# Side-chain swaps in a nanobody modelled against a TfoX family protein

The target was a TfoX family protein from Pseudomonadota, and the sequence used may represent a single domain. The site spanned several strands and their adjoining loops, with exposed aromatic and methionine side chains bordered by basic residues.

Target sequence: MPTKSAPPANRQFADYCCDLLSTQGPCVPKRMFGGWGIAIDGMTLAIIADVGGGEKLWLKGDEEARARFEAAGCERFTYQMKDRLASMGYYTAPEEAMDSQDAMRPWAQLALECALRARVAKPSKAAAKRAPARKPAAKASRKSPQASAKAKR

Starting nanobody: QVQLVESGGGLVQPGGSLRLSCAASGIKYDIYWVGWYRQAPGKQRELVARSIGYGNERYADSVKGRFTISRDNDKSTVYLQMNSLKPEDTAVYYCNIQELDPVTGDFRDSWGQGTQVTVSS

Backbone model:
Amino acid sequence: MPTKSAPPANRQFADYCCDLLSTQGPCVPKRMFGGWGIAIDGMTLAIIADVGGGEKLWLKGDEEARARFEAAGCERFTYQMKDRLASMGYYTAPEEAMDSQDAMRPWAQLALECALRARVAKPSKAAAKRAPARKPAAKASRKSPQASAKAKR
Amino acid sequence: QVQLVESGGGLVQPGGSLRLSCAASGIKYDIYWVGWYRQAPGKQRELVARSIGYGNERYADSVKGRFTISRDNDKSTVYLQMNSLKPEDTAVYYCNIQELDPVTGDFRDSWGQGTQVTVSS
């Protein structure tokens, strides 16, 4: 008789991180090949991934928030390509933020602000097609039916 | 729409080698995870190998030291070199690419149709 096994170690970490971030609302973990995504209201708030330094929680940031993360000593999501380093706007929280919801709250709030900016700033599909940069396509809407419908051609 | 086409499968004797290829089209972003999964008859699909970049490869214990994942981003192609093949490696092998939208953080999960590998004398 198959019984539910205990969650894998990485699922336990994902559940813990969802709890830490839940001051911003109900967080939903979703499995991804390289780890986990953590979403709130269909927006990705954080990812859990190992890019060479061990599995870590990476909070959604952007260029506006970059200075705040870096001033606190947070690491930016970076991994080695064949001939260059690649990065994107995700950052660790300070170590103490991993200790409690209260310590994480200002960082979770910053991540939510960045996710909201990405959703609002998502241009039409035409603009995104011209730029390599990408945009939100969130289930907040399951991609906002009206914007997605027009932008998704 | 990312489209993935696997090739390179076939029938091979135990101890032989095969190189699987996965040609991708429609990749939009620089950051993506690549992986190979396999599914034997009556079993669930299992991870064989994955990579996000160079030096960050992970393998199932059953294939470590025998299989190597690699990719050529210029050709948008992912490879699985399979050496020292055993009958228990018989399965349909699937290529998987997950892209991360750098603006939204959303993931796109794309799968190939699969290629059969049969290891039999």

All structures and binding changes were computed by structure prediction, and none was measured. Numbering runs sequentially along each chain, without an antibody scheme. Swaps refer to the nanobody, and each variant was built on and compared with the template, the best design up to that point.

Initially, nanobody W33, Y37, L47, R50 and Q98 surrounded target F33, while I31 and L100 lay against target M88.

## 1. Positions 28 and 96

With K28->T in CDR1 and N96->R in CDR3, the variant underperformed in silico and was discarded. K28 had lacked a stable partner, and N96 had only grazed target F33. No reliable pose emerged, so the contacts could not explain the decline.

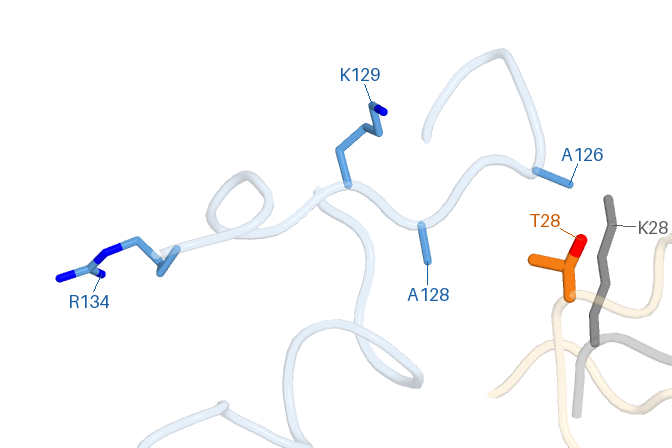
K28->T near target A126, A128, K129 and R134, with the old side chain gray, the new one orange and target residues blue. These views use one predicted model apiece and draw its polar contacts as dashes; some don't hold up in repeat predictions, and the text doesn't count them.

## 2. Positions 58, 100 and 103

Combining R58->K in CDR2 with L100->Y and V103->E in CDR3 greatly improved the modelled interface, giving a new template. Y100 kept leucine's contact with target M88, added packing against target Y90 and hydrogen-bonded to the backbone of target G89. K58 only brushed target D50, and E103 had no stable partner. Tyrosine's ring and hydroxyl plausibly suited this partly polar surface, although the swaps were not separated and the pose moved.

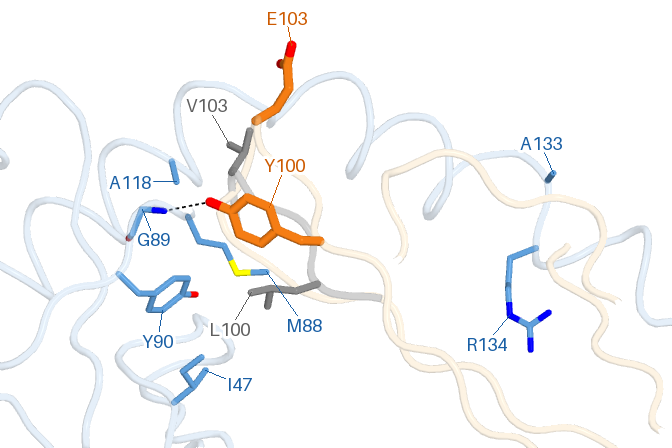
L100->Y and V103->E with target I47, M88, G89, Y90 and A118.

## 3. Positions 96, 100 and 103

The CDR3 swaps N96->H, Y100->Q and E103->R were together predicted to be very harmful and were dropped. H96 still lay against target F33, but Q100 held only target M88, giving up target Y90 and G89. R103 brought a positive charge near target K122, and the nanobody shifted, breaking the salt bridge from its D106 to target K60. Any of these changes could have contributed.

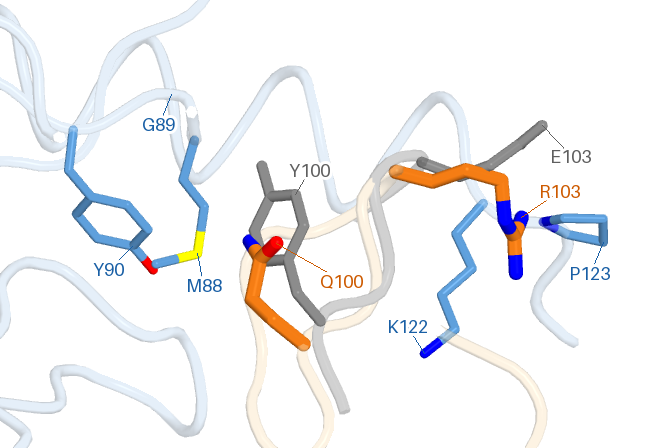
Y100->Q and E103->R with target M88, G89, Y90 and K122.

## 4. Positions 53, 56 and 109

A variant carrying G53->F and N56->R in CDR2 and D109->Y in CDR3 underperformed badly in silico and was rejected. G53 had sat close to target Y79 and Q80, N56 had bonded to the backbone of target V51, and D109 had skimmed target F33. Larger side chains may have crowded these spots, but no dependable pose was available to show it.

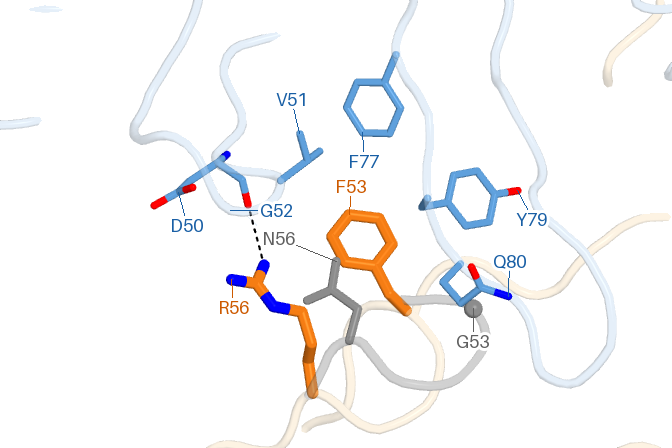
G53->F and N56->R with target D50, V51, F77, Y79 and Q80.

## 5. Positions 54 and 106

After Y54->P in CDR2 and D106->S in CDR3, the modelled interface deteriorated sharply, leaving no credible pose, and the template stood. Y54 had formed a backbone-to-backbone hydrogen bond with target Q80, and D106 a salt bridge with target K60. Proline lacks a backbone NH and serine lacks a charge, so both interactions may have suffered.

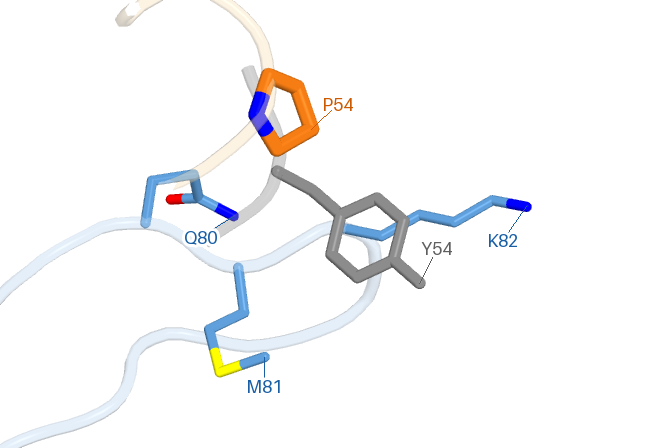
Y54->P with target Q80, M81 and K82.

## 6. Positions 32 and 54

Y32->P in CDR1 with Y54->E in CDR2 was predicted to be helpful, and both swaps were carried forward. P32 lost tyrosine's contact with target F77 but stayed against target Y79 and M88. E54 preserved the backbone bond to target Q80 and the packing against target M81 and K82. The contacts did not explain the gain, though proline may have stiffened the loop and glutamate may have complemented the nearby lysine.

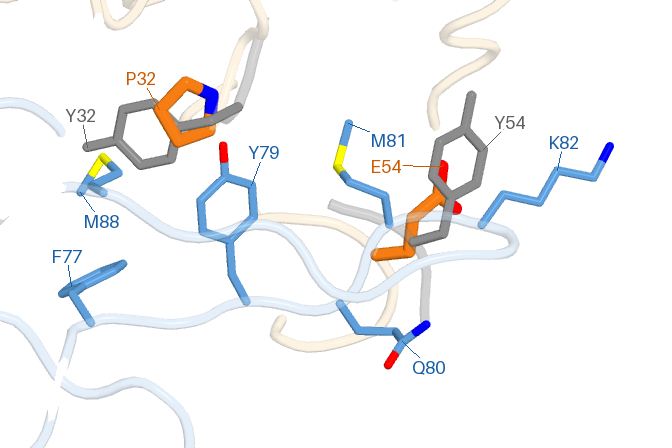
Y54->E and Y32->P with target F77, Y79, Q80, M81, K82 and M88.

## 7. Positions 54 and 106

Pairing E54->Q with D106->I caused a large deterioration of the modelled interface, and neither was kept. Q54 retained the backbone bond to target Q80 but left target K82, while I106 could not form the salt bridge to target K60. In the shifted pose, nanobody F107 also lost target I47. Removing negative charge beside the target's lysines was a plausible cause.

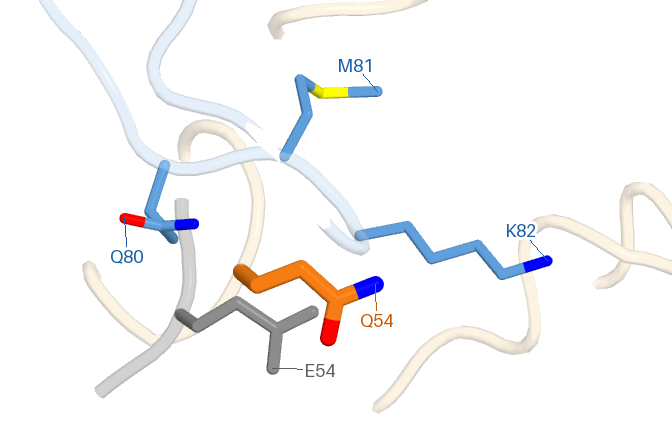
E54->Q with target Q80, M81 and K82.

## 8. Positions 54 and 96

E54->V together with N96->M was predicted to be harmless but no better, so the template was unchanged. V54 maintained the backbone bond to target Q80 and packed against target Q80 and M81 as the pose shifted. M96 reached target F33, which asparagine no longer contacted steadily. A charge at position 54 therefore seemed dispensable, unless the methionine compensated.

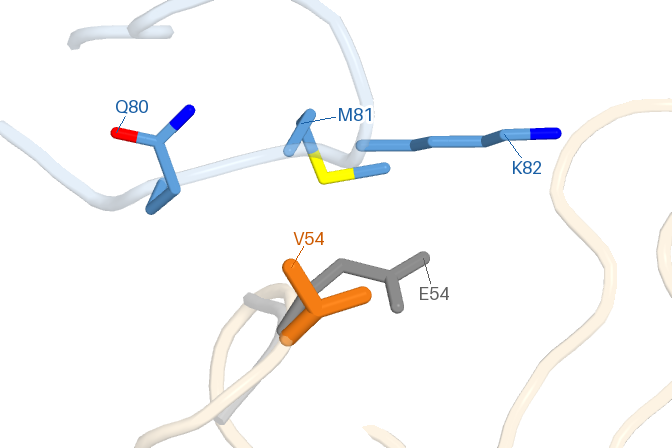
E54->V with target Q80, M81 and K82.

## 9. Positions 52 and 98

The variant with I52->L in CDR2 and Q98->N in CDR3 outperformed the template in silico and replaced it. L52 kept target V51 and F77 and also reached target Y79, while the shorter N98 remained against target F33. The pose adjusted, letting nanobody R50 bond to the backbone of target F33, although N56 lost target V51. Leucine's branching may have fitted this hydrophobic patch better, but its effect was not isolated.

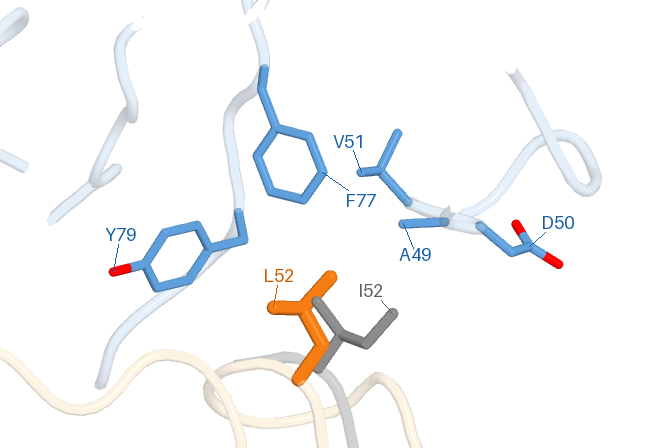
I52->L with target A49, D50, V51, F77 and Y79.

## 10. Positions 52 and 53

Introducing L52->R and G53->T into CDR2 was predicted to be strongly harmful, and the pair was abandoned. R52 gained a salt bridge to target E75 and bonds to the backbone of target T78 and Q80, and T53 packed against target Y79, Q80 and L85. However, the nanobody moved, separating W33 from target M88 and breaking the bonds from R50 to target F33 and from E54 to target Q80. The new contacts apparently did not repay those losses.

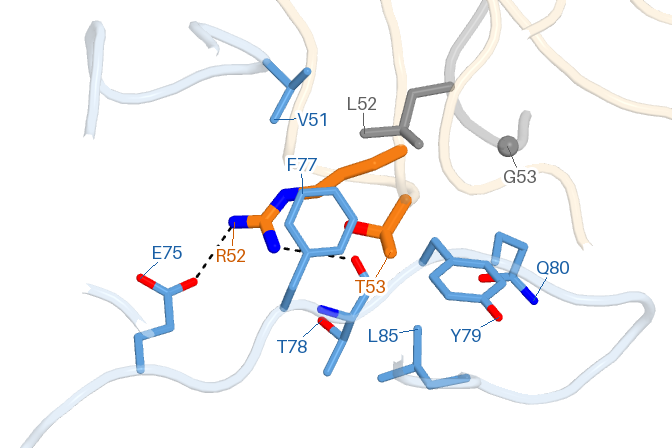
L52->R and G53->T with target V51, E75, F77, T78, Y79, Q80 and L85.

## 11. Positions 33 and 54

The modelled interface deteriorated with W33->V in CDR1 and E54->T, so the template was retained. Tryptophan had spanned target F33, A49, F77 and M88, whereas valine reached only target F33. T54 kept the bond to target Q80 and added a bond to the backbone of target K82. Losing a broad aromatic face was a possible cause, although the pose also changed.

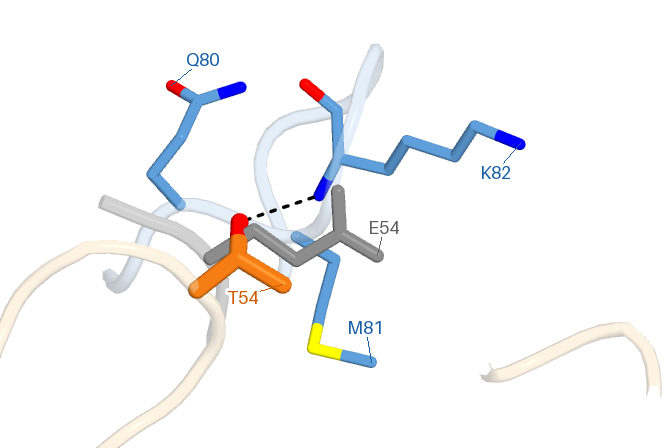
E54->T with target Q80, M81 and K82.

## 12. Position 109

On its own, D109->E in CDR3 was predicted to be helpful, and it entered the template. Neither acidic side chain contacted the target consistently. Elsewhere, nanobody W33 exchanged target A49 for target I47. The benefit belonged to this swap, but the contacts offered no clear mechanism.

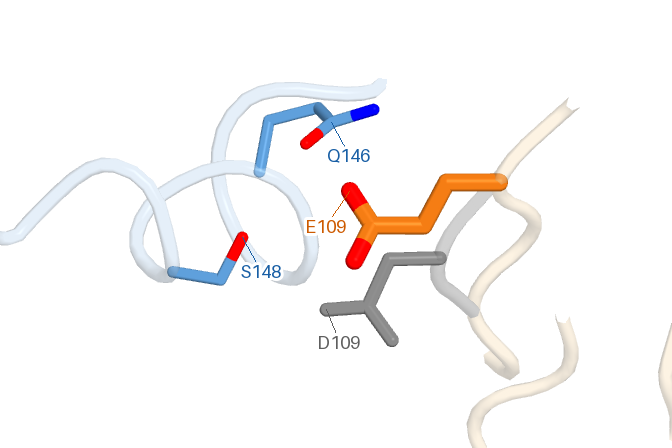
D109->E with target Q146 and S148.

## 13. Positions 32 and 101

P32->L combined with D101->A in CDR3 underperformed by a wide margin in silico and was set aside. Like proline, L32 packed against target Y79 and M88. A101 lost aspartate's salt bridge to target K122, and nanobody R50 lost its bond to target F33. The missing charge pair was the most visible explanation, though a looser CDR1 could also have mattered.

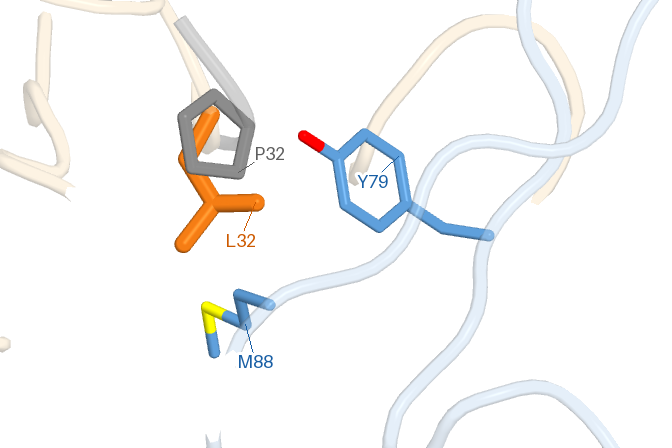
P32->L with target Y79 and M88.

## 14. Positions 31 and 107

With I31->G in CDR1 and F107->L in CDR3, the modelled interface deteriorated severely, and the variant was not pursued. Position 31 made only glancing contact before and after. F107 had nestled among target M32, F33, I47, M88 and Y90, but leucine retained only target I47 and M88 in a shifted pose. The smaller side chain probably underfilled this hydrophobic pocket, and glycine may have added unwanted flexibility.

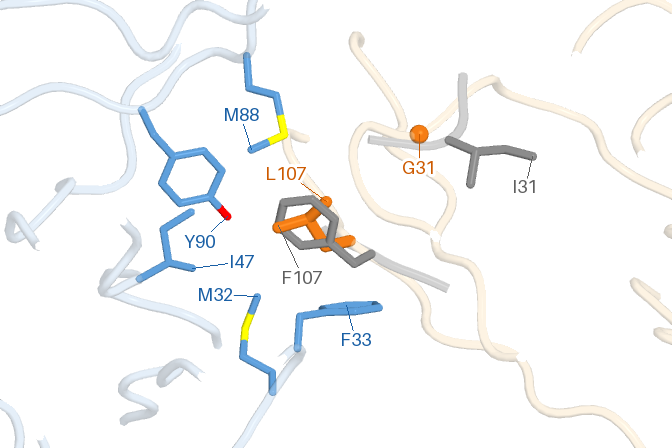
F107->L and I31->G with target M32, F33, I47, M88 and Y90.

## 15. Positions 32, 100 and 104

P32->A, along with Y100->F and T104->E in CDR3, was predicted to be highly harmful, and none was adopted. No trustworthy pose was obtained. Alanine removed the proline ring that had rested against target Y79 and M88, and phenylalanine lacked the hydroxyl that presumably bonded to target G89. T104 had contacted target K60 and K122. The swaps' individual effects could not be distinguished.

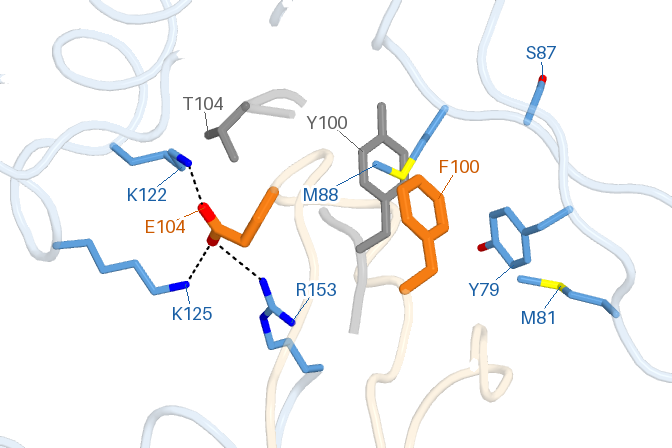
Y100->F and T104->E with target Y79, M81, S87, M88 and K122.

## 16. Positions 52 and 104

The combination of L52->Y and T104->E markedly underperformed the template in silico and was discarded. Y52 kept target V51 and F77 but lost target Y79, while E104 preserved threonine's contacts with target K60 and K122. As the nanobody shifted, R50, N56 and D106 lost their polar links to target G34, D50 and K60, respectively. Tyrosine may have been too bulky, or E104 may have disturbed the neighboring salt bridge.

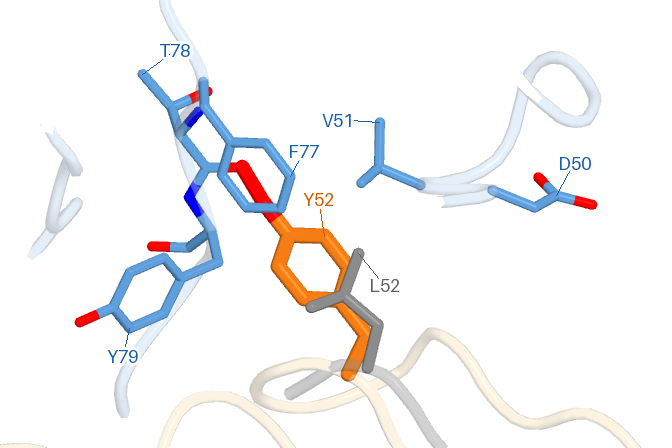
L52->Y with target D50, V51, F77, T78 and Y79.

## 17. Positions 31 and 33

I31->P and W33->F in CDR1 left the modelled interface about as good as before, and the template stayed. P31, like isoleucine, only grazed target M81. The new phenylalanine touched target F33 but lost target I47, F77 and M88. In the altered pose, nanobody Y100 regained target Y90 and N56 bonded to target V51, perhaps offsetting those losses.

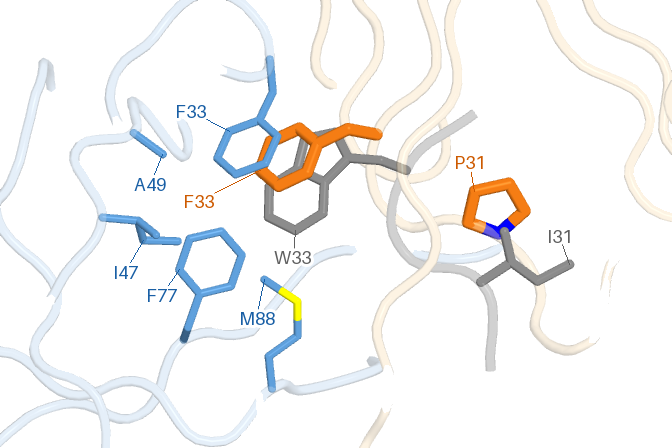
W33->F and I31->P with target F33, I47, A49, F77 and M88.

## Resulting design and target preferences

Variant 12 was the best overall, far outperforming the starting nanobody in silico with a confidently predicted interface. It carried Y32->P, I52->L, Y54->E, R58->K, Q98->N, L100->Y, V103->E and D109->E.

Final nanobody: QVQLVESGGGLVQPGGSLRLSCAASGIKYDIPWVGWYRQAPGKQRELVARSLGEGNEKYADSVKGRFTISRDNDKSTVYLQMNSLKPEDTAVYYCNINEYDPETGDFRESWGQGTQVTVSS

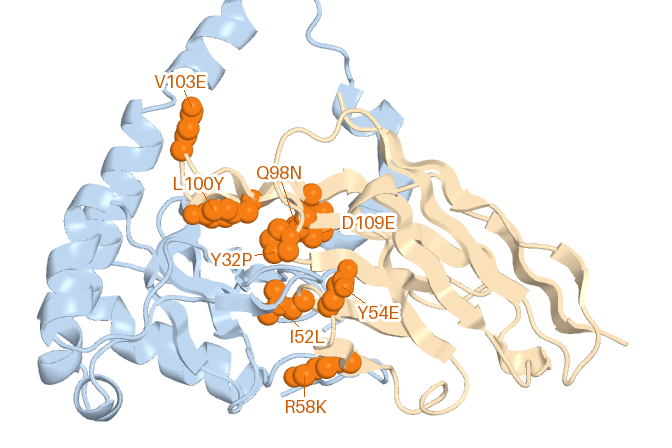
The whole final complex, with the target pale blue, the nanobody pale orange and side chains differing from the start as orange spheres.

The predictions favored aromatic side chains over the target's hydrophobic center: nanobody F107 in the pocket beside target I47, Y100 against target M88 and bonded to target G89, and tryptophan or phenylalanine at nanobody position 33 against target F33. Compact nonpolar residues suited the area around target Y79, with proline at nanobody position 32 and leucine at 52.

At the rim, the favored design paired nanobody D30, D101 and D106 with target R84, K122 and K60, respectively. Nanobody R50 bonded to the backbone of target F33 and G34, and position 54 to that of target Q80, where side-chain identity appeared less important. Glutamate was preferred to aspartate at nanobody position 109 for unclear reasons.

Since most swaps were tested in groups, the cautions remain inferences. The predictions argued against long or bulky residues at nanobody position 52, replacing G53, proline at 54, glutamate at 104, shrinking Y100 or F107, and neutralizing D101 or D106.